Substitutions in a nanobody modelled against a Paenibacillus DUF2508 protein

Target, a DUF2508 domain-containing protein from Paenibacillus sp. IHBB 10380: MKKTWNSWFKKELEEERAEKRSLYTEVLRARARWEEAVMYFEEASGVEEIDYAIHMLEAAEIKYQMYLKQAKKIGLDRSQIYDVEESAV

Starting nanobody (VHH), numbered sequentially rather than by an antibody scheme: QVQLQESGGGLVQPGGSLRLSCAASGSISSFSSLGWYRQDPGKGRELVALITKFGWTFYAGSVKGRFTISRDNAKNTVYLEMSSLKPEDTAVYYCNARRRSDGGDDDHFWGQGTQVTVSS

Structure prediction before any mutation:
């Protein structure tokens, strides 16, 4: 009974940690896409090139905000999102 | 339909400063971006500075560190502060507002342009 309950609790804890790591990865990807949009802006000059760059930036910003809202729901704060020591294991 | 009116252009010596203003006939808070473009005769319009609805600012490399874009939503006005002006900054400067259309394309609204001339 005691070991069965502990094994279920450890499984729930592992699932929670995996969800946090997946979300952390998506935040990093959204930031990388934002950085790509900024770099594209630095090379763009014409009206159509700037239109494309704004679409890239808007998409990246919306995605980032979406993942930040998910992080808030599960209690993952910004310092935990930027802590990479756990993901290096 | 939104109308844009630029002002503040003129003749200035190298190293001088100008402030361009762009007054909109309606709310600017709904646009995805507001910006300034400039045009030499026989060329297309090129970005000078842009501010997005999220507050991000972007500048052409040739003006970075010398120009600053800002907006005042309460006054429906966009500004371009220009400093350390060079002869190569001579151009017609156009205010632009950009909004996503119902068809997924971008709608652009342009002012009539204001001449900036930098010359000794």

The site was a helical surface with a hydrophobic patch (Trp34, Val38, Phe41, Ile54, Leu57) bordered by acidic residues and His55. The nanobody's CDR2 covered the patch with Leu50, Trp56 and Phe58, while CDR3 supplied polar contacts, including salt bridges from Arg98 to target Asp51 and Glu58. All structures and outcomes were computational predictions, not assay results.

Design 1. When introduced into the starting binder, F31M, T52L and W56M were predicted to improve binding. In CDR2, Leu52 packed on target Ile54, whereas Thr52 had made no steady contact, and Met56 took over the packing of Trp56 on target Trp34. CDR1 position 31 stayed uninvolved, and binder Phe54 lost contact with target Glu61. Added hydrophobic burial may have helped, although no substitution was isolated. All three were carried forward.

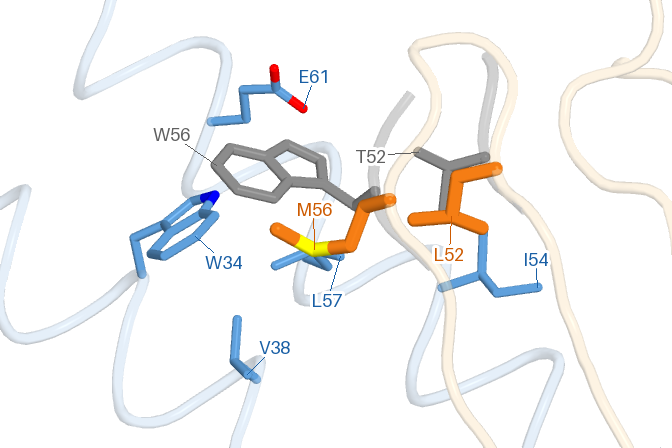
W56M and T52L near target Trp34, Ile54 and Leu57, with old side chains gray, new ones orange and target residues blue. Dashes in these pictures mark polar contacts in a single prediction; the text counts only contacts that most of the models share.

Design 2. For M56V with F58L, predicted affinity was compromised. Met56 had rested on target Trp34, and Phe58 on target Val38, Phe41 and Leu57. The variant could not be placed with confidence, so its contacts were unknown. Both replacements remained hydrophobic, suggesting that shape also mattered on this patch.

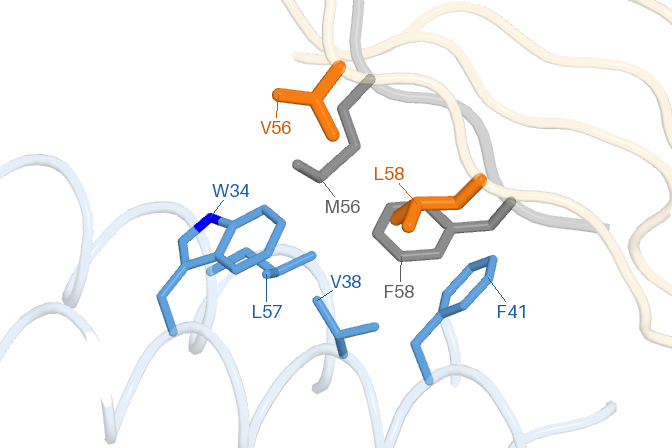
F58L and M56V with target Trp34, Val38, Phe41 and Leu57.

Design 3. S32Y and L50I, compared with design 1, were predicted to reduce affinity. Ser32 in CDR1 had grazed target Glu58, and Leu50 had packed on target Phe41, Ile50 and Ile54. No reliable binding mode emerged. Either tyrosine's bulk or isoleucine's branching near the backbone could have disturbed the fit.

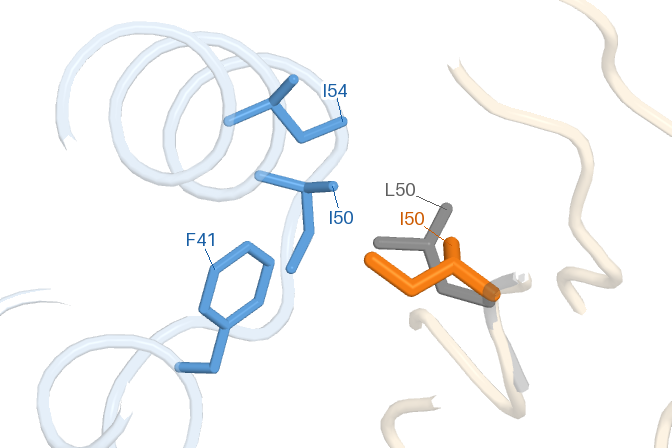
L50I, laid onto the earlier pose, with target Phe41, Ile50 and Ile54.

Design 4. With M56V and R100V, the modelled binder appeared to bind less tightly, and its placement was uncertain. Arg100 in CDR3 had hydrogen-bonded to and packed on target His55 while forming a salt bridge with Glu58. Valine could supply neither polar interaction. M56V, shared with design 2, may also have shortened the reach toward target Trp34.

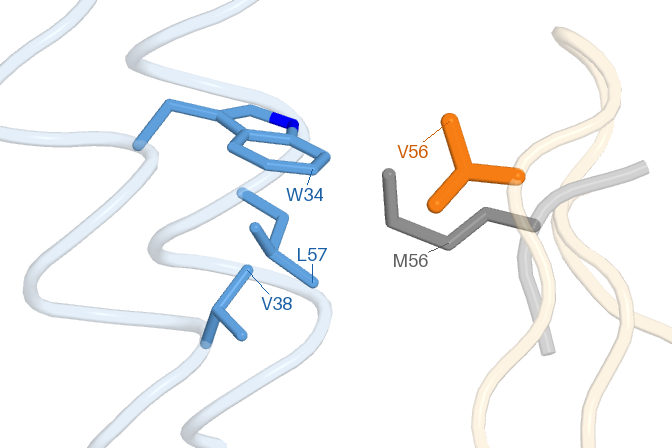
M56V with target Trp34, Val38 and Leu57.

Design 5. The F58V, H108Q variant was predicted to perform far better than the best design so far. The binder shifted: Val58 packed on target Trp34, Phe41 and Leu57, and Gln108 in CDR3 gave up the hydrogen bond from His108 to target Asp51. Ser32 gained a hydrogen bond to target Glu58, Leu52 reached target Trp34, and framework Leu47 replaced Leu50 on target Phe41. Framework contacts with target Ser45 and Val47 were lost. The smaller valine may have let CDR2 settle onto the patch, but H108Q could have contributed. Both were retained.

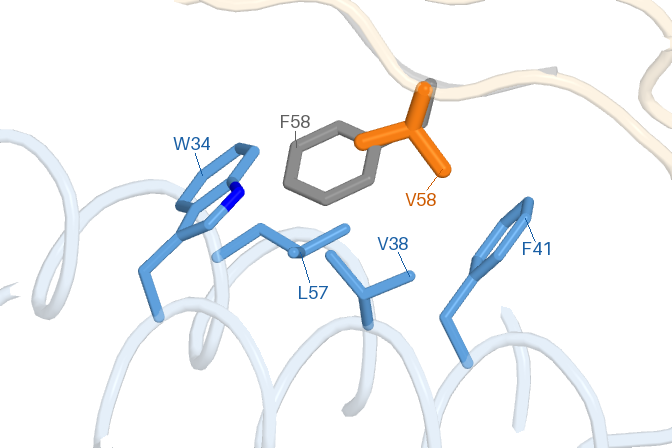
F58V with target Trp34, Val38, Phe41 and Leu57, the old binder laid onto the new pose.

Design 6. Versus design 5, the Y59L, R98N variant was predicted to be an about equally good binder. Position 59 in CDR2 only brushed target Phe41 with either side chain. Asn98 lost the arginine's salt bridge to target Asp51 and packing on Ile54, while Ser32 and Arg100 gained packing on target Glu58 and His55, respectively. The salt bridge thus seemed dispensable or compensated. Neither substitution was kept.

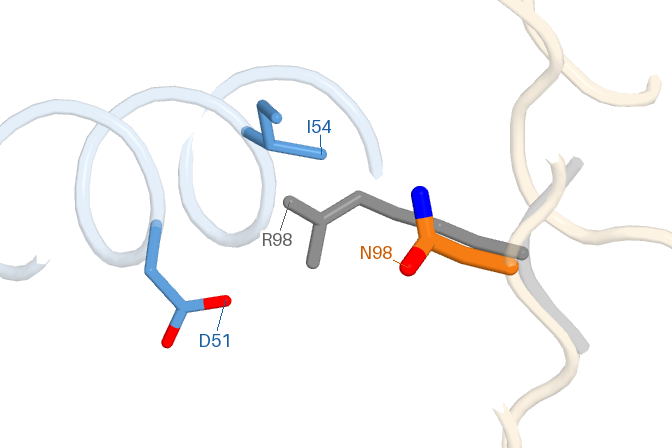
R98N with target Asp51 and Ile54.

Design 7. When introduced into design 5, L50M and I51K greatly impaired predicted binding. Met50 packed on target Ile54 as leucine had, position 51 made no steady target contact before or after, and binder Phe54 gained packing on target Ile62. These contacts did not explain the loss. Position 51 usually faces into the antibody fold, where a lysine might have unsettled CDR2.

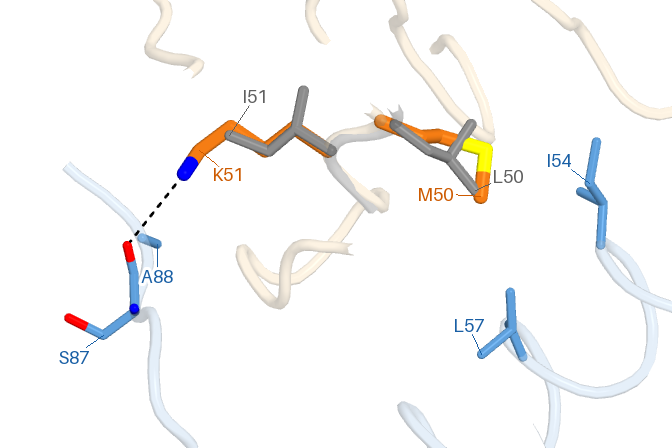
L50M and I51K with target Ile54 and Leu57.

Design 8. For S33G with F54K, computed affinity was compromised. Lys54 kept the phenylalanine's backbone hydrogen bond to target Glu61 and its packing on Glu61 and Gln65, adding Ile62 but no salt bridge. In CDR1, Gly33 lost the serine's faint contact with target Ile54. The contacts offered little explanation, although glycine might have loosened the loop.

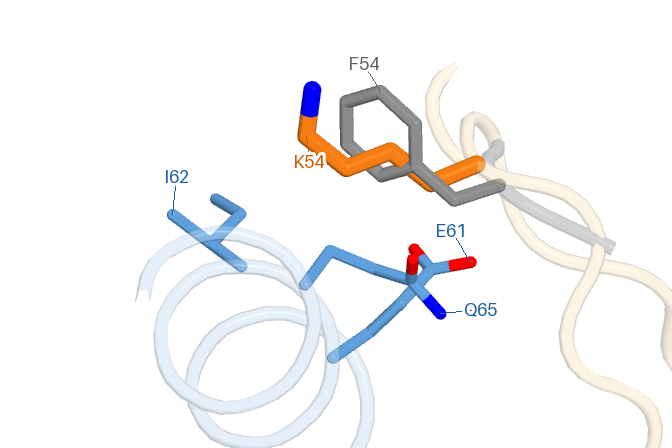
F54K with target Glu61, Ile62 and Gln65.

Design 9. L52H, R98G and R100L, compared with design 5, were predicted to reduce affinity sharply, leaving no dependable pose. Leu52 had lain against target Trp34, Leu57, Glu58 and Glu61, and the arginines had paired with target Asp51 and Glu58. Since Arg98 had been replaceable in design 6, suspicion fell more on the polar ring at 52 or the lost charge at 100, without excluding glycine's flexibility.

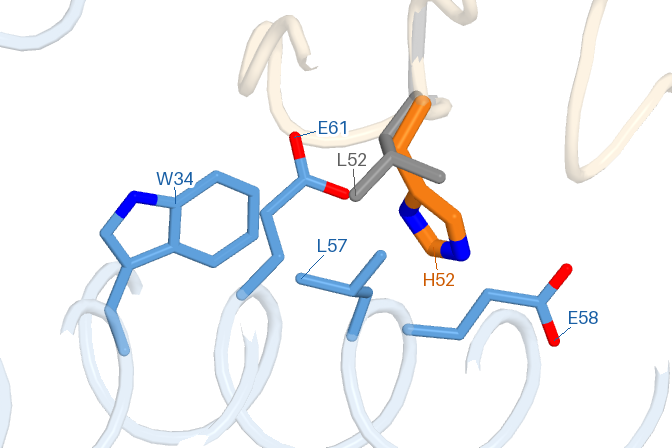
L52H, laid onto the earlier pose, with target Trp34, Leu57, Glu58 and Glu61.

Design 10. With F54Q and R99L, the modelled binder appeared to bind more tightly. Gln54 preserved the backbone hydrogen bond to target Glu61 and the packing on Glu61 and Gln65, while CDR3 position 99 remained without a steady contact. Glutamine may have suited this polar edge better than phenylalanine, but the unchanged contacts left the cause open. Both substitutions were carried forward.

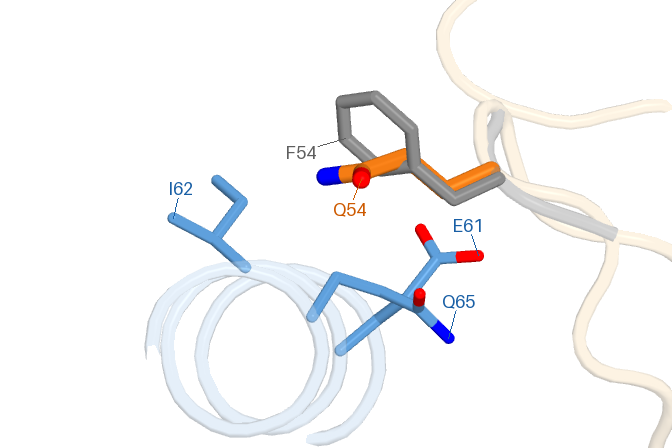
F54Q with target Glu61, Ile62 and Gln65.

Design 11. The S32Y, V58W, R100Q variant was predicted to perform far worse than design 10, and could not be confidently positioned. Val58 had fitted among target Trp34, Val38, Phe41 and Leu57, where tryptophan was probably too large for this pose. The other substitutions put both Ser32's hydrogen bond and Arg100's salt bridge to target Glu58 at stake.

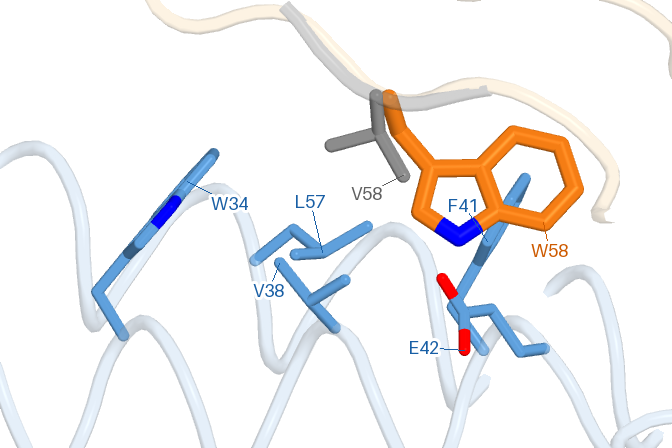
V58W, laid onto the earlier pose, with target Trp34, Val38, Phe41 and Leu57.

Design 12. Versus the best design so far, the S33D, L52F, Y59V variant was predicted to be much the weaker binder. Asp33 placed a negative charge beside target Glu58, and Ser32's hydrogen bond to that glutamate disappeared. Phe52 kept the leucine's packing on target Trp34, Leu57 and Glu58 but lost Glu61, while position 59 stayed marginal. Charge repulsion was a plausible cause, perhaps compounded by the rigid ring.

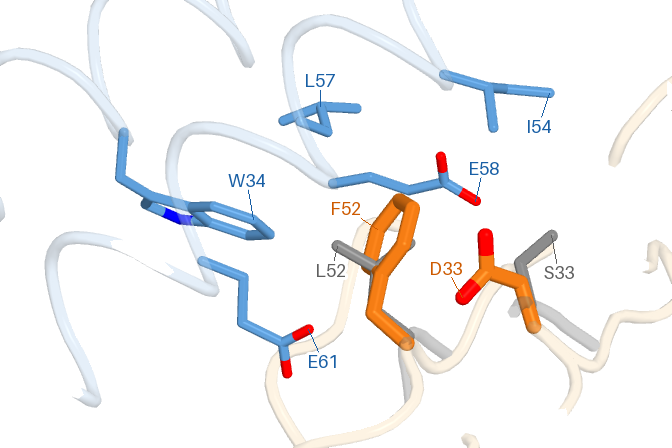
L52F and S33D with target Trp34, Leu57, Glu58 and Glu61.

Design 13. When introduced into design 10, S32Y and M56W severely impaired predicted binding. Trp56 reproduced the methionine's packing on target Trp34, Glu61 and Tyr64 and its backbone hydrogen bond to Glu61. Tyr32, however, merely packed on target Glu58 instead of hydrogen-bonding to it, and Leu47 lost target Ile54. Every design containing S32Y fared worse, implicating tyrosine, although it was never tested alone.

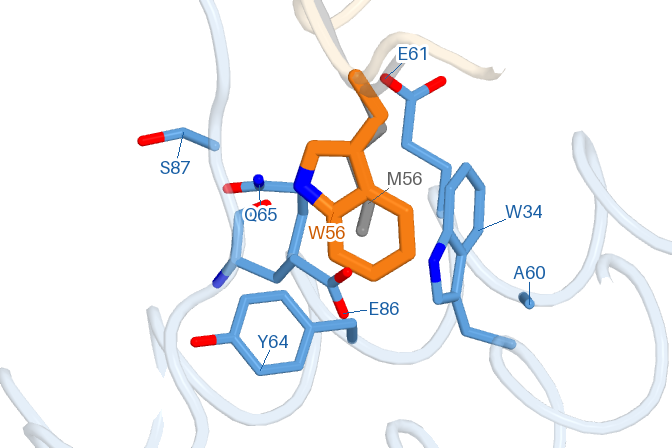
M56W with target Trp34, Glu61 and Tyr64.

Design 14. For L52V, K53E and G55F, all in CDR2, predicted affinity was badly compromised. Val52 packed only on target Phe41 and Leu57. Glu53 sat close to target Glu58, whereas Lys53 had skimmed Glu61, and Phe55 lacked the glycine's backbone hydrogen bond to Glu61. The binder shifted, regaining early framework contacts with target Ser45 and Val47 and losing Ser32's hydrogen bond. Reduced packing, repulsion and a strained turn could each have contributed.

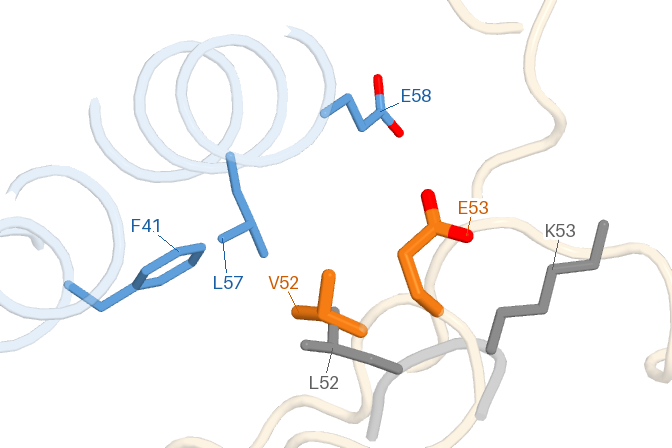
L52V and K53E with target Phe41, Leu57 and Glu58, the old binder laid onto the new pose.

Design 15. M56N and Q108Y, compared with design 10, were predicted to reduce affinity greatly, and no trustworthy complex resulted. Gln108 had scarcely reached target Asp51, whereas Met56 had packed on target Trp34, Glu61 and Tyr64. A short, polar asparagine probably covered those aromatic rings poorly, though a clash from Tyr108 remained possible.

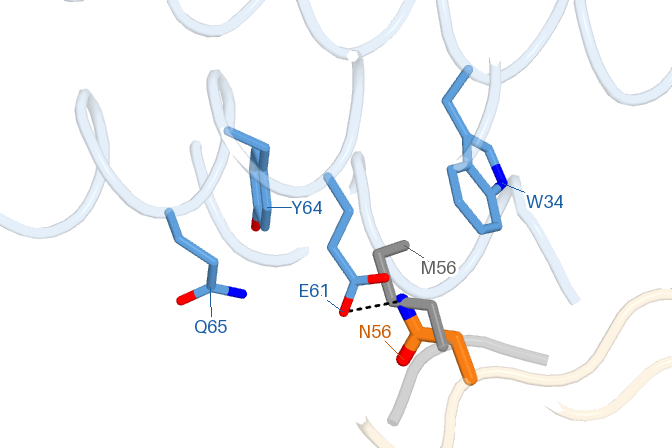
M56N with target Trp34, Glu61 and Tyr64.

Design 16. With L52Y, Q54K and M56I, the modelled binder appeared to bind far less tightly, and its orientation was unresolved. All three original residues had contacted target Glu61, and Leu52 and Met56 had shared target Trp34. A bulky ring at 52 and a branched residue at 56 may have spoiled that fit. Lys54 had also featured in the weaker design 8.

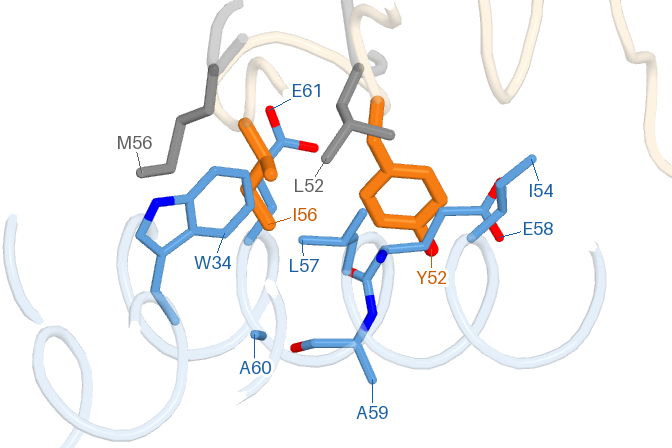
L52Y and M56I, laid onto the earlier pose, with target Trp34, Leu57, Glu58 and Glu61.

Design 17. The S33I, V58L variant was predicted to perform far worse than the best design so far, without a credible pose. Ser33 had lightly touched target Ile54 and Glu58, where isoleucine may have been crowded. As in design 2, Leu58 accompanied a loss. It perhaps matched the patch around target Phe41 less well than either compact valine or the original flat ring.

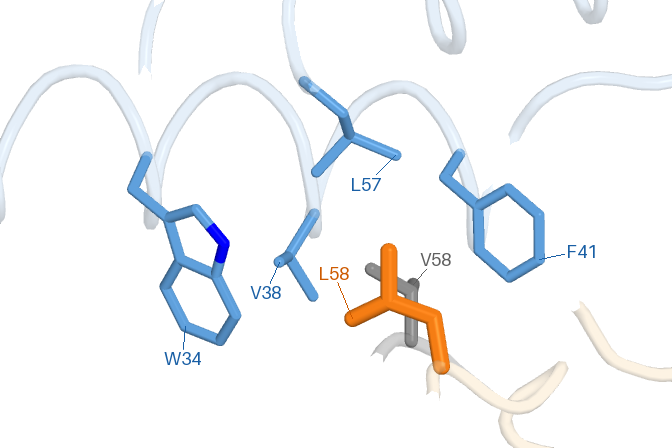
V58L with target Trp34, Val38, Phe41 and Leu57.

Design 18. Versus design 10, the S33N, K53R, D106M variant was predicted to be a much weaker binder. Asn33 and Arg53 kept their predecessors' slight contacts. In CDR3, Met106 lost the aspartate's hydrogen bond and packing with target His55, and Leu47 left target Ile54. Removing a like charge near target Glu58 apparently did not offset these losses.

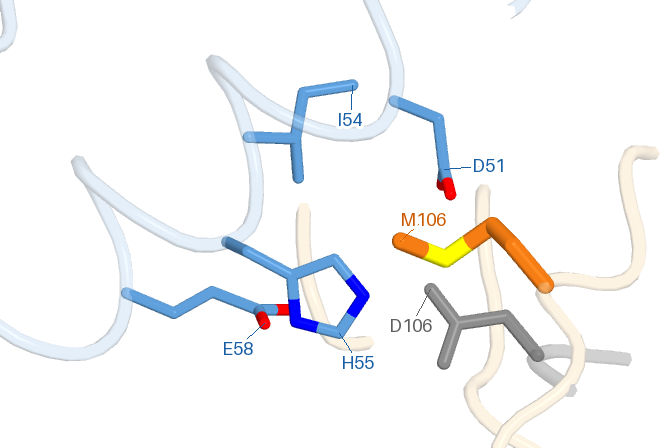
D106M with target Asp51, His55 and Glu58.

Design 10 was the best overall, carrying F31M, T52L, F54Q, W56M, F58V, R99L and H108Q. It was predicted to bind far better than the start, with moderate confidence in its interface.

Final sequence: QVQLQESGGGLVQPGGSLRLSCAASGSISSMSSLGWYRQDPGKGRELVALILKQGMTVYAGSVKGRFTISRDNAKNTVYLEMSSLKPEDTAVYYCNARLRSDGGDDDQFWGQGTQVTVSS

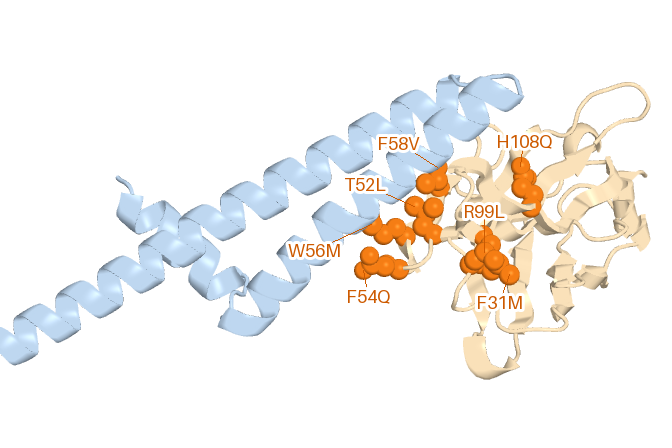
The final complex, target pale blue and binder pale orange, with side chains that differ from the start as orange spheres.

Although substitutions were always tested in combination, the predictions favored closely fitting aliphatic residues on the target's hydrophobic patch: Leu52, flexible Met56 and small Val58 around target Trp34 and Leu57, with Leu47 and Leu50 on target Ile54. At the polar edge, they favored Gln54 and Gly55, which joined Met56 in backbone hydrogen bonds to target Glu61. Small Ser32 and positive Arg100 engaged target Glu58, and Asp106 bonded to target His55. Framework Lys64 paired with target Glu42 but was never varied, while Arg98 appeared replaceable.

The predictions argued against acidic residues at binder positions 33 and 53 beside target Glu58, tyrosine at 32, lysine at 51, rings at 52, short or branched residues at 56, leucine or tryptophan at 58, and loss of the charge at 100.